# Substitutions in a nanobody against 4a-hydroxytetrahydrobiopterin dehydratase

The target is 4a-hydroxytetrahydrobiopterin dehydratase from Blepharisma stoltei: MQINQYGLSIIKMLRKFASQVSLNQLKELKSLLPSWSVSHDSSELRKTFYFNNSQEAWDFVETVGKIAAKNQCPPAWSLSHNSVAIKFPPESKQELTNGQVWLASFMDKAGAHIKQDESMAD

The starting nanobody, numbered sequentially rather than by an antibody scheme: QVQLVESGGGLVQAGGSLRLSCAASGRTYKVFTMGWFRQAPGKEREIVGAIDLIFDSTYYADSVRGRVTISRDYAQNTVYLQMNSLKPEDTAVYYCAASTSFLFPDELRLEEFDYWGQGTQVTVSS

The predicted pose of the binder on its target:
Amino acid sequence: MQINQYGLSIIKMLRKFASQVSLNQLKELKSLLPSWSVSHDSSELRKTFYFNNSQEAWDFVETVGKIAAKNQCPPAWSLSHNSVAIKFPPESKQELTNGQVWLASFMDKAGAHIKQDESMAD
Amino acid sequence: QVQLVESGGGLVQAGGSLRLSCAASGRTYKVFTMGWFRQAPGKEREIVGAIDLIFDSTYYADSVRGRVTISRDYAQNTVYLQMNSLKPEDTAVYYCAASTSFLFPDELRLEEFDYWGQGTQVTVSS
Repeated sequence: MQINQYGLSIIKMLRKFASQVSLNQLKELKSLLPSWSVSHDSSELRKTFYFNNSQEAWDFVETVGKIAAKNQCPPAWSLSHNSVAIKFPPESKQELTNGQVWLASFMDKAGAHIKQDESMAD
Repeated sequence: QVQLVESGGGLVQAGGSLRLSCAASGRTYKVFTMGWFRQAPGKEREIVGAIDLIFDSTYYADSVRGRVTISRDYAQNTVYLQMNSLKPEDTAVYYCAASTSFLFPDELRLEEFDYWGQGTQVTVSS
């Protein structure tokens, strides 16, 4: 039975990701996430991902959703056919967390990973 | 629908080095974690190390830490296990494994991996 190991894993991950982004990181958000729109006061991150087809968009949402749920850091997001619009934090009164910045970075790389499927043709 | 083929196994003297390769094919865009496992005669299959395909972050089991390196060739969908300072205790069948999940180090268990290669034998003679 893996309950105790799994529980410890979740608690450890929640601690790391729940903490608020430091003031130094807030000043450097655009450098850290150059493809994201950062609000003037560095309180909000936005990006829309565009995919080649709806299956890729669904694969992206599924992959990101598993991580977001596991680490309790979901974005506000909407899926329209081939695109996924993302906003952090999901609610206007919240502060950006280290988990949200991490997840934004994960999204950039996961989106690229999903779109790079040309090796399957071989 | 991901196929994994290991290669590079063989006989090597203690203190020697060996590089294993794992070529992935099929729907590799679904794979987010690759791992190396090994199974010695009479023992259970155990993790050797892993690499995530998003950040290229690596994990190594304590028994091999400092002696192995995992790397990958993104263009060829190949993951490598470089093993140095080999010991007779490293004798085992080495398996490549892939997960459709992004796994943190404390999640690197056999049941989290969806696809497996057939294994390659590594024998370290004294």

All structures and effects on binding are model predictions, untested by any assay.

## Round 1: F102G and E107Y

The starting design is the first reference. In its CDR3, F102 lies against target I67, W102 and F106, while E107 forms a salt bridge with target K70. The pair is predicted to be strongly deleterious. No reliable binding mode emerges, plausibly because glycine leaves that hydrophobic patch uncovered.

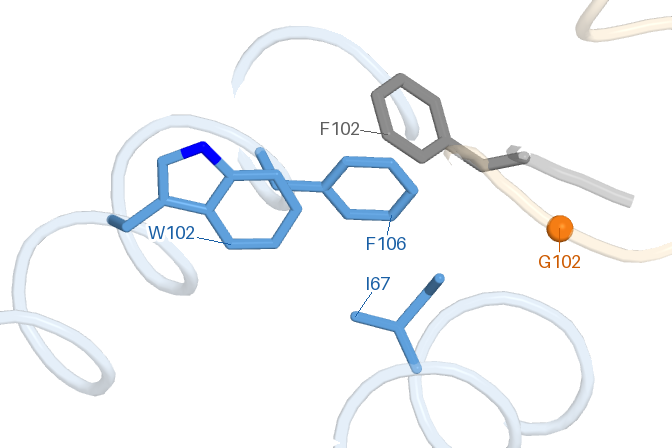
F102G overlaid on the reference pose, with the old side chain gray, the new one orange, and target I67, W102 and F106 blue. These views use one predicted model apiece and draw its polar contacts as dashes; the discussion ignores those that don't recur across predictions.

## Round 2: R27G, F32Y and F102M

Alongside F102, two CDR1 residues change: R27, touching target M120, and F32, nestled among target T63, A110, H113 and I114. The variant ranks lower. In a shifted pose, G27 loses contact, Y32 gives up A110 and I114, and M102 misses target W102. Poorer hydrophobic packing is a likely cause.

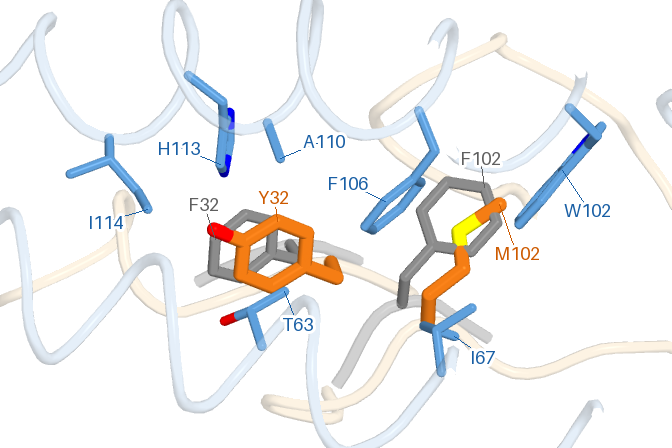
F102M and F32Y with target T63, I67, W102, F106 and H113.

## Round 3: T100S and F102L

In CDR3, T100 grazes target K66, and F102 covers the hydrophobic patch. The modelled interface deteriorates sharply. The nanobody finds no dependable placement, suggesting that leucine cannot replace the ring, although T100S may contribute.

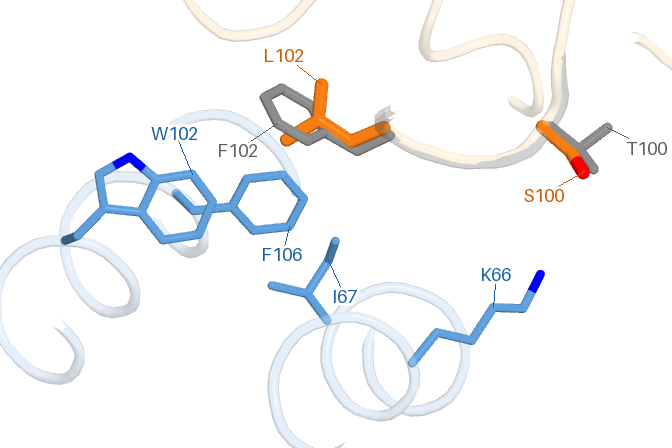
F102L and T100S overlaid on the reference pose, near target K66, I67, W102 and F106.

## Round 4: L53I and R109L

L53 in CDR2 rests on target H113; R109 in CDR3 makes no lasting contact. The pair is predicted to be neutral and is not kept. The pose shifts and binder I54 loses H113, but I53 retains it, as seems reasonable for an isomer of leucine.

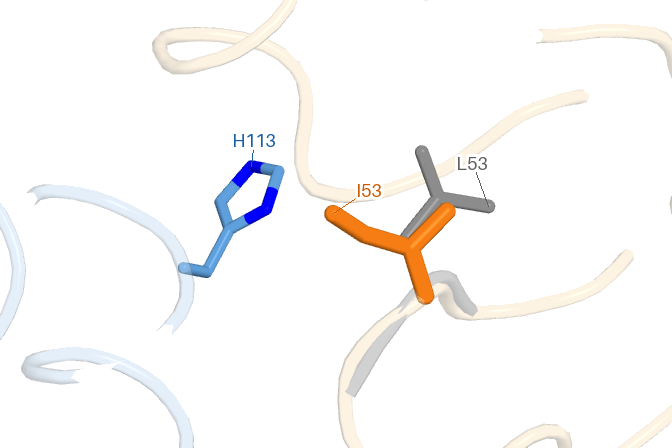
L53I beside target H113, with the reference overlaid on the new pose.

## Round 5: F32L and F102I

Both binder rings lie against target helices, F32 around A110 and F102 around F106. The variant ranks far lower. It has no trustworthy pose to inspect, but smaller aliphatic side chains may fill these sites poorly.

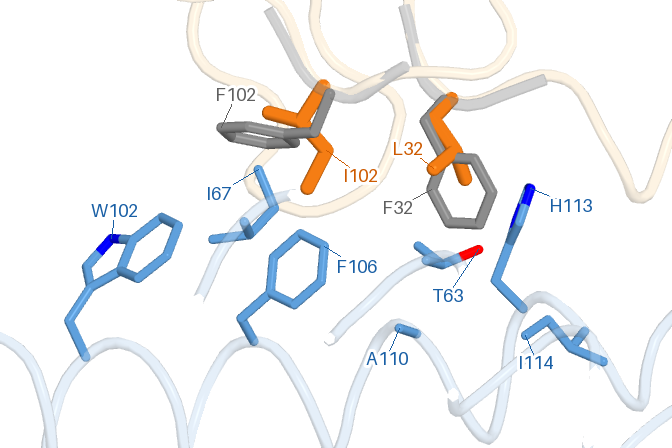
F102I and F32L overlaid on the reference pose, near target I67, F106, A110 and I114.

## Round 6: G26Y, F102R and F104L

G26 in CDR1 skims target M120, F102 occupies the hydrophobic patch, and F104 meets target M13, K70, N71 and W102. Binding is predicted to be much weaker. No convincing complex forms; burying arginine's charge is one possible cause.

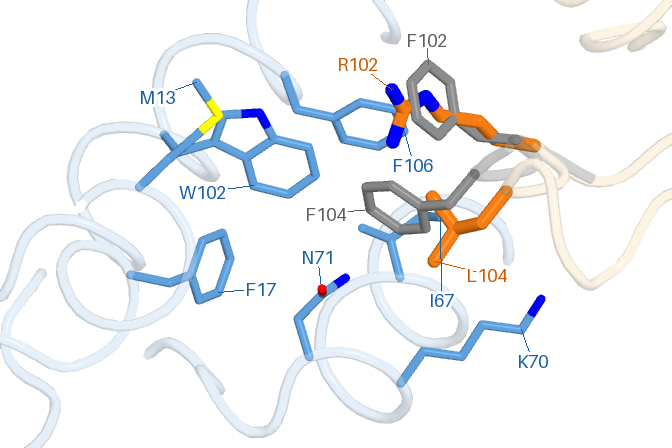
F102R and F104L with target M13, I67, K70, W102 and F106.

## Round 7: L53E, D106H and R109N

L53 touches target H113, D106 in CDR3 touches target S9, and R109 has no stable partner. The set is predicted to be strongly deleterious. The pose moves, E53 keeps H113, and H106 meets target I10. These contacts do not explain so large a loss.

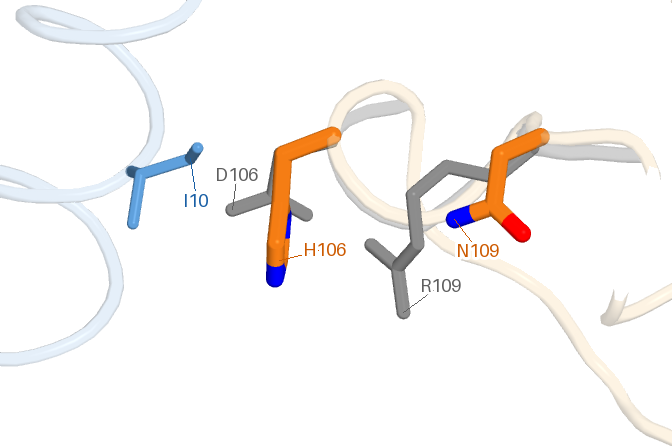
D106H and R109N with target I10, the reference overlaid on the new pose.

## Round 8: Y29R, K30R and D106Y

In CDR1, Y29 contacts target H113, D117 and M120, while K30 is unengaged; D106 lies against target S9. The variant is predicted to bind more tightly and becomes the reference.

In an adjusted pose, R29 forms a salt bridge with target E56, and R30 with target D59. Y106 spreads across target Y6, I10 and M13. Both charge pairing and added hydrophobic contact probably help, but their shares cannot be separated.

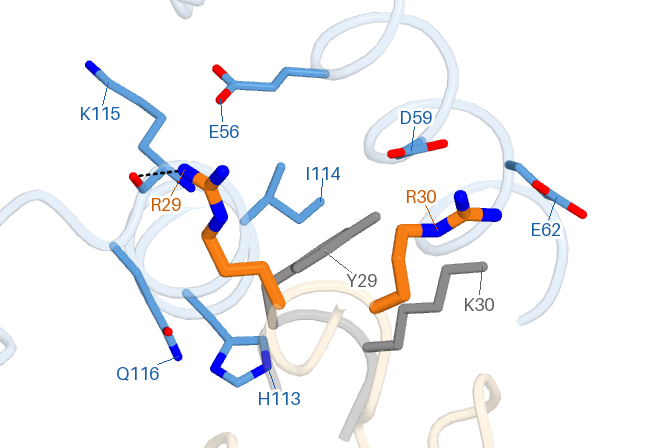
Y29R and K30R with target E56, D59, E62 and I114.

## Round 9: F55W and P105D

F55 in CDR2 leans on target W102, F106 and K109, and P105 in CDR3 brushes target Y6. The variant ranks far lower. W55 adds target S105 and D105 pairs with target K70, but the nanobody shifts and its F32 loses target A110 and I114. The new contacts may displace more valuable ones.

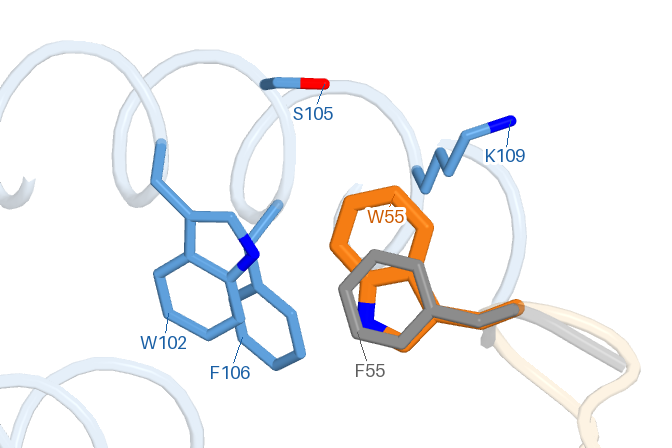
F55W with target W102, S105, F106 and K109, the reference overlaid on the new pose.

## Round 10: V31H, P105L and Y106L

The backbone of V31 in CDR1 hydrogen-bonds to target H113, while P105 and Y106 face the target's N-terminal region. The predicted effect is neutral, and the reference stands. H31 preserves the backbone bond. L105 engages target Q5 and Y6, perhaps offsetting the reduced reach of L106, which retains only target I10.

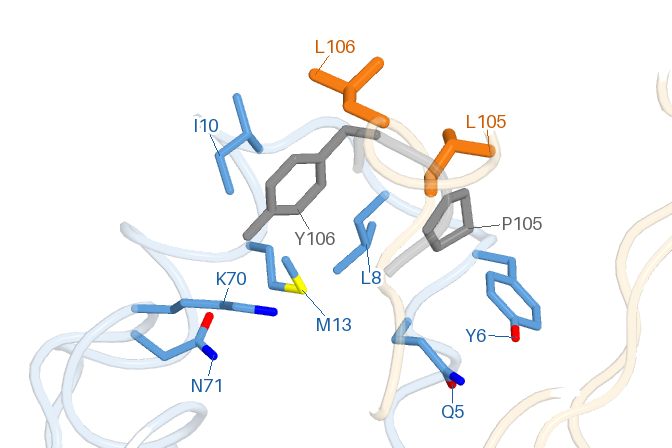
Y106L and P105L with target Q5, Y6, I10 and M13.

## Round 11: R29K, L53I and Y106S

R29 pairs with target E56, L53 touches target H113, and Y106 covers target Y6, I10 and M13. The modelled interface deteriorates. K29 makes hydrogen bonds but no salt bridge, and S106 keeps only I10. Either loss could matter, whereas L53I seemed tolerated in round 4.

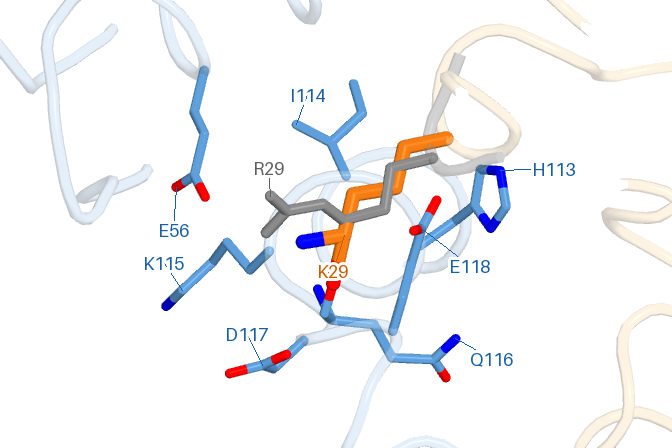
R29K with target E56, H113, Q116 and E118.

## Round 12: F55Y and S101D

F55 contacts target W102, F106 and K109; S101 in CDR3 only just reaches target K66. The pair is predicted to be beneficial and is carried forward. D101 forms a salt bridge with K66, while Y55 keeps F106 and K109. The new charge pair is the likelier explanation, though it is not tested alone.

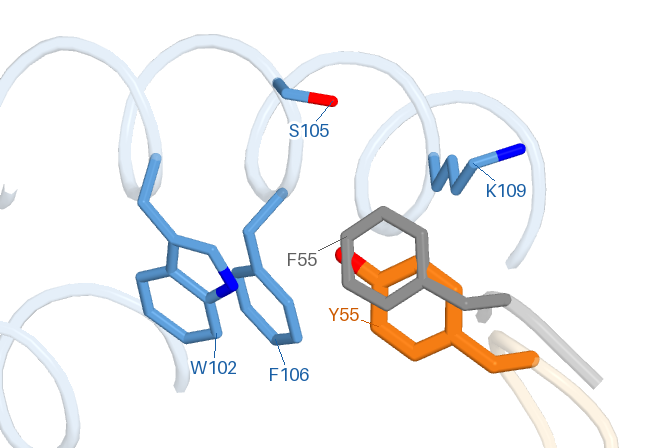
F55Y with target W102, S105, F106 and K109.

## Round 13: R29V, L53W and F102M

R29 now lies along target I114 and Q116, L53 on target H113, and F102 on target I67 and F106. The variant is predicted to bind much more weakly. W53 holds H113 in a shifted pose, but V29 nearly disengages and M102 loses F106, probably loosening both CDR1 and CDR3.

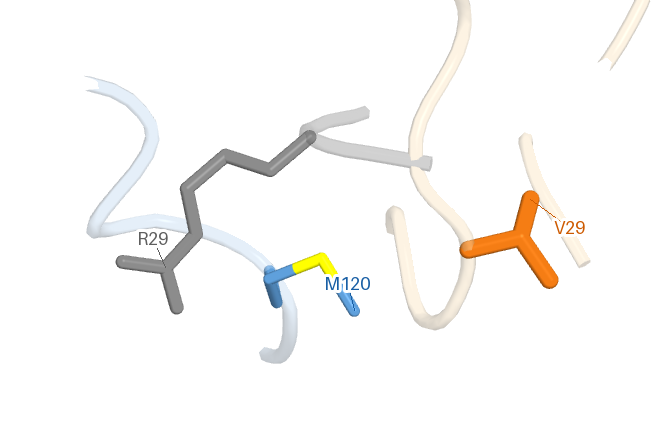
R29V near target M120, with the reference overlaid on the new pose.

## Round 14: R27K, R29N and Y55Q

R27 pairs with target D59, R29 bonds to the backbone of target Q116, and Y55 rests on target F106 and K109. The variant ranks lower. N29 finds the backbone of target I114, but K27 loses the salt bridge and Q55 makes only glancing contact. These losses plausibly outweigh the new bond.

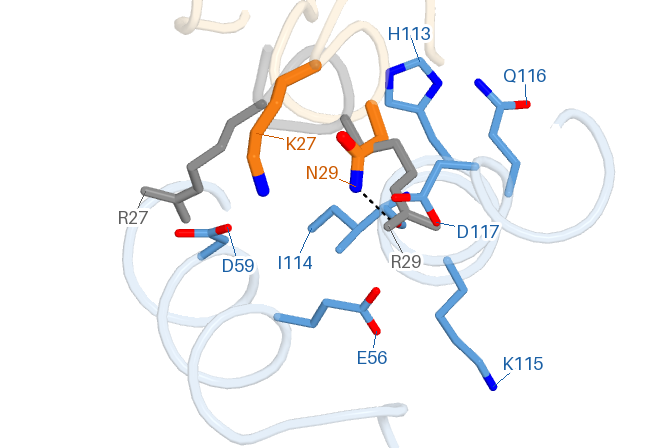
R29N and R27K with target D59, I114, Q116 and D117.

## Round 15: R29P, F32L and F104I

R29 and F32 both contact target I114 and its neighbours, while F104 meets target M13, N71 and W102. The modelled interface deteriorates severely. P29 disengages, L32 retains only target T63, and I104 moves to target I10. Binder D101 also loses its salt bridge, suggesting widespread disruption.

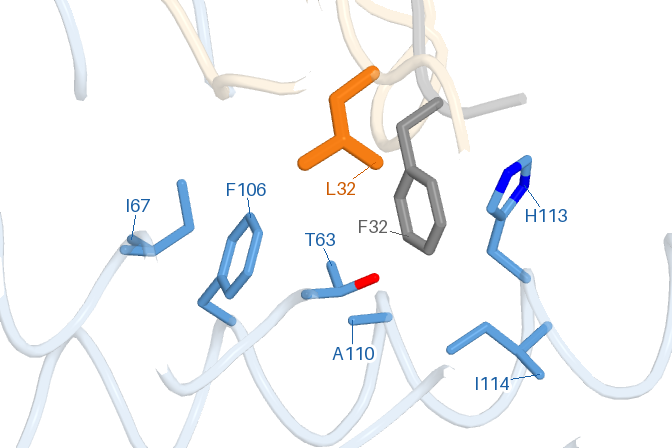
F32L with target T63, A110, H113 and I114.

## Round 16: T100L, E107L and L108I

In CDR3, T100 grazes target T63, E107 pairs with target K70, and L108 has no persistent contact. The variant ranks higher and becomes the reference.

None of the new side chains gains a contact, and the K70 salt bridge disappears. Elsewhere, R29 gains hydrogen bonds to the target backbone at H113 and K115, and P105 replaces F104 against target M13. The benefit may be indirect, through loop shape; the contacts do not settle it.

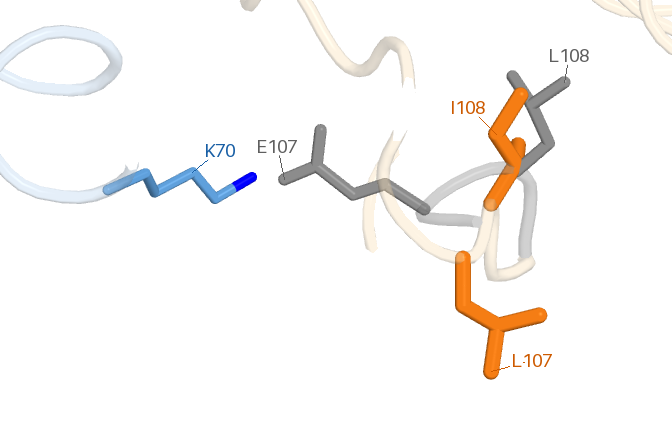
E107L and L108I with target K70.

## Round 17: R29N and F32L

R29 bonds to the target backbone at H113 and K115, and F32 sits among target T63, F106, A110, H113 and I114. The pair is predicted to be strongly deleterious. N29 still makes hydrogen bonds but misses K115, and L32 again keeps only T63. Both replacements are probably too small.

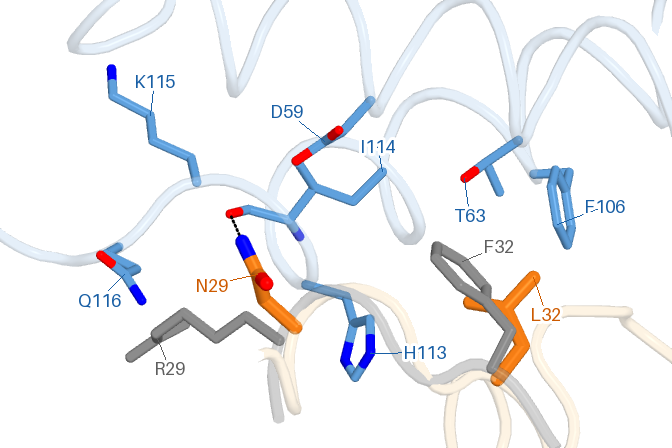
R29N and F32L with target T63, F106, H113, I114 and K115.

## The resulting design

The best design comes from round 16 and ranks far above the start. It carries Y29R, K30R, F55Y, T100L, S101D, D106Y, E107L and L108I.

Its sequence: QVQLVESGGGLVQAGGSLRLSCAASGRTRRVFTMGWFRQAPGKEREIVGAIDLIYDSTYYADSVRGRVTISRDYAQNTVYLQMNSLKPEDTAVYYCAASLDFLFPYLIRLEEFDYWGQGTQVTVSS

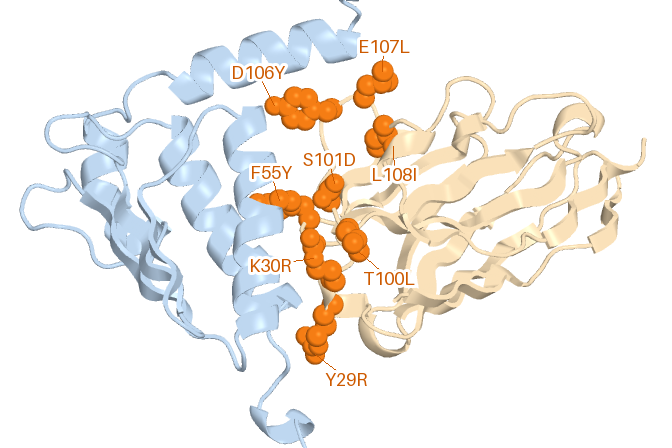
The final complex, with the target pale blue, the binder pale orange and the substituted side chains as orange spheres.

## What this target wants

The predictions favor phenylalanine at binder positions 32 and 102, covering the helical surface around target I67, F106, A110 and I114. Every variant replacing either ranks lower, although always with other substitutions present. Aliphatic residues at 53 and 54 and tyrosine or phenylalanine at 55 extend this core, and tyrosine at 106 covers target I10 and M13.

Around the core, the predictions favor complementary charge: binder arginines at 27 and 30 facing target D59, and aspartate at 101 facing target K66. Arginine at 29 suits the target backbone from H113 to K115, whereas the salt bridge from binder position 107 appears dispensable.

The changes to avoid, by these predictions, are replacing the core rings, shortening the CDR1 arginines, and adding peripheral contacts that pull binder F32 from its site.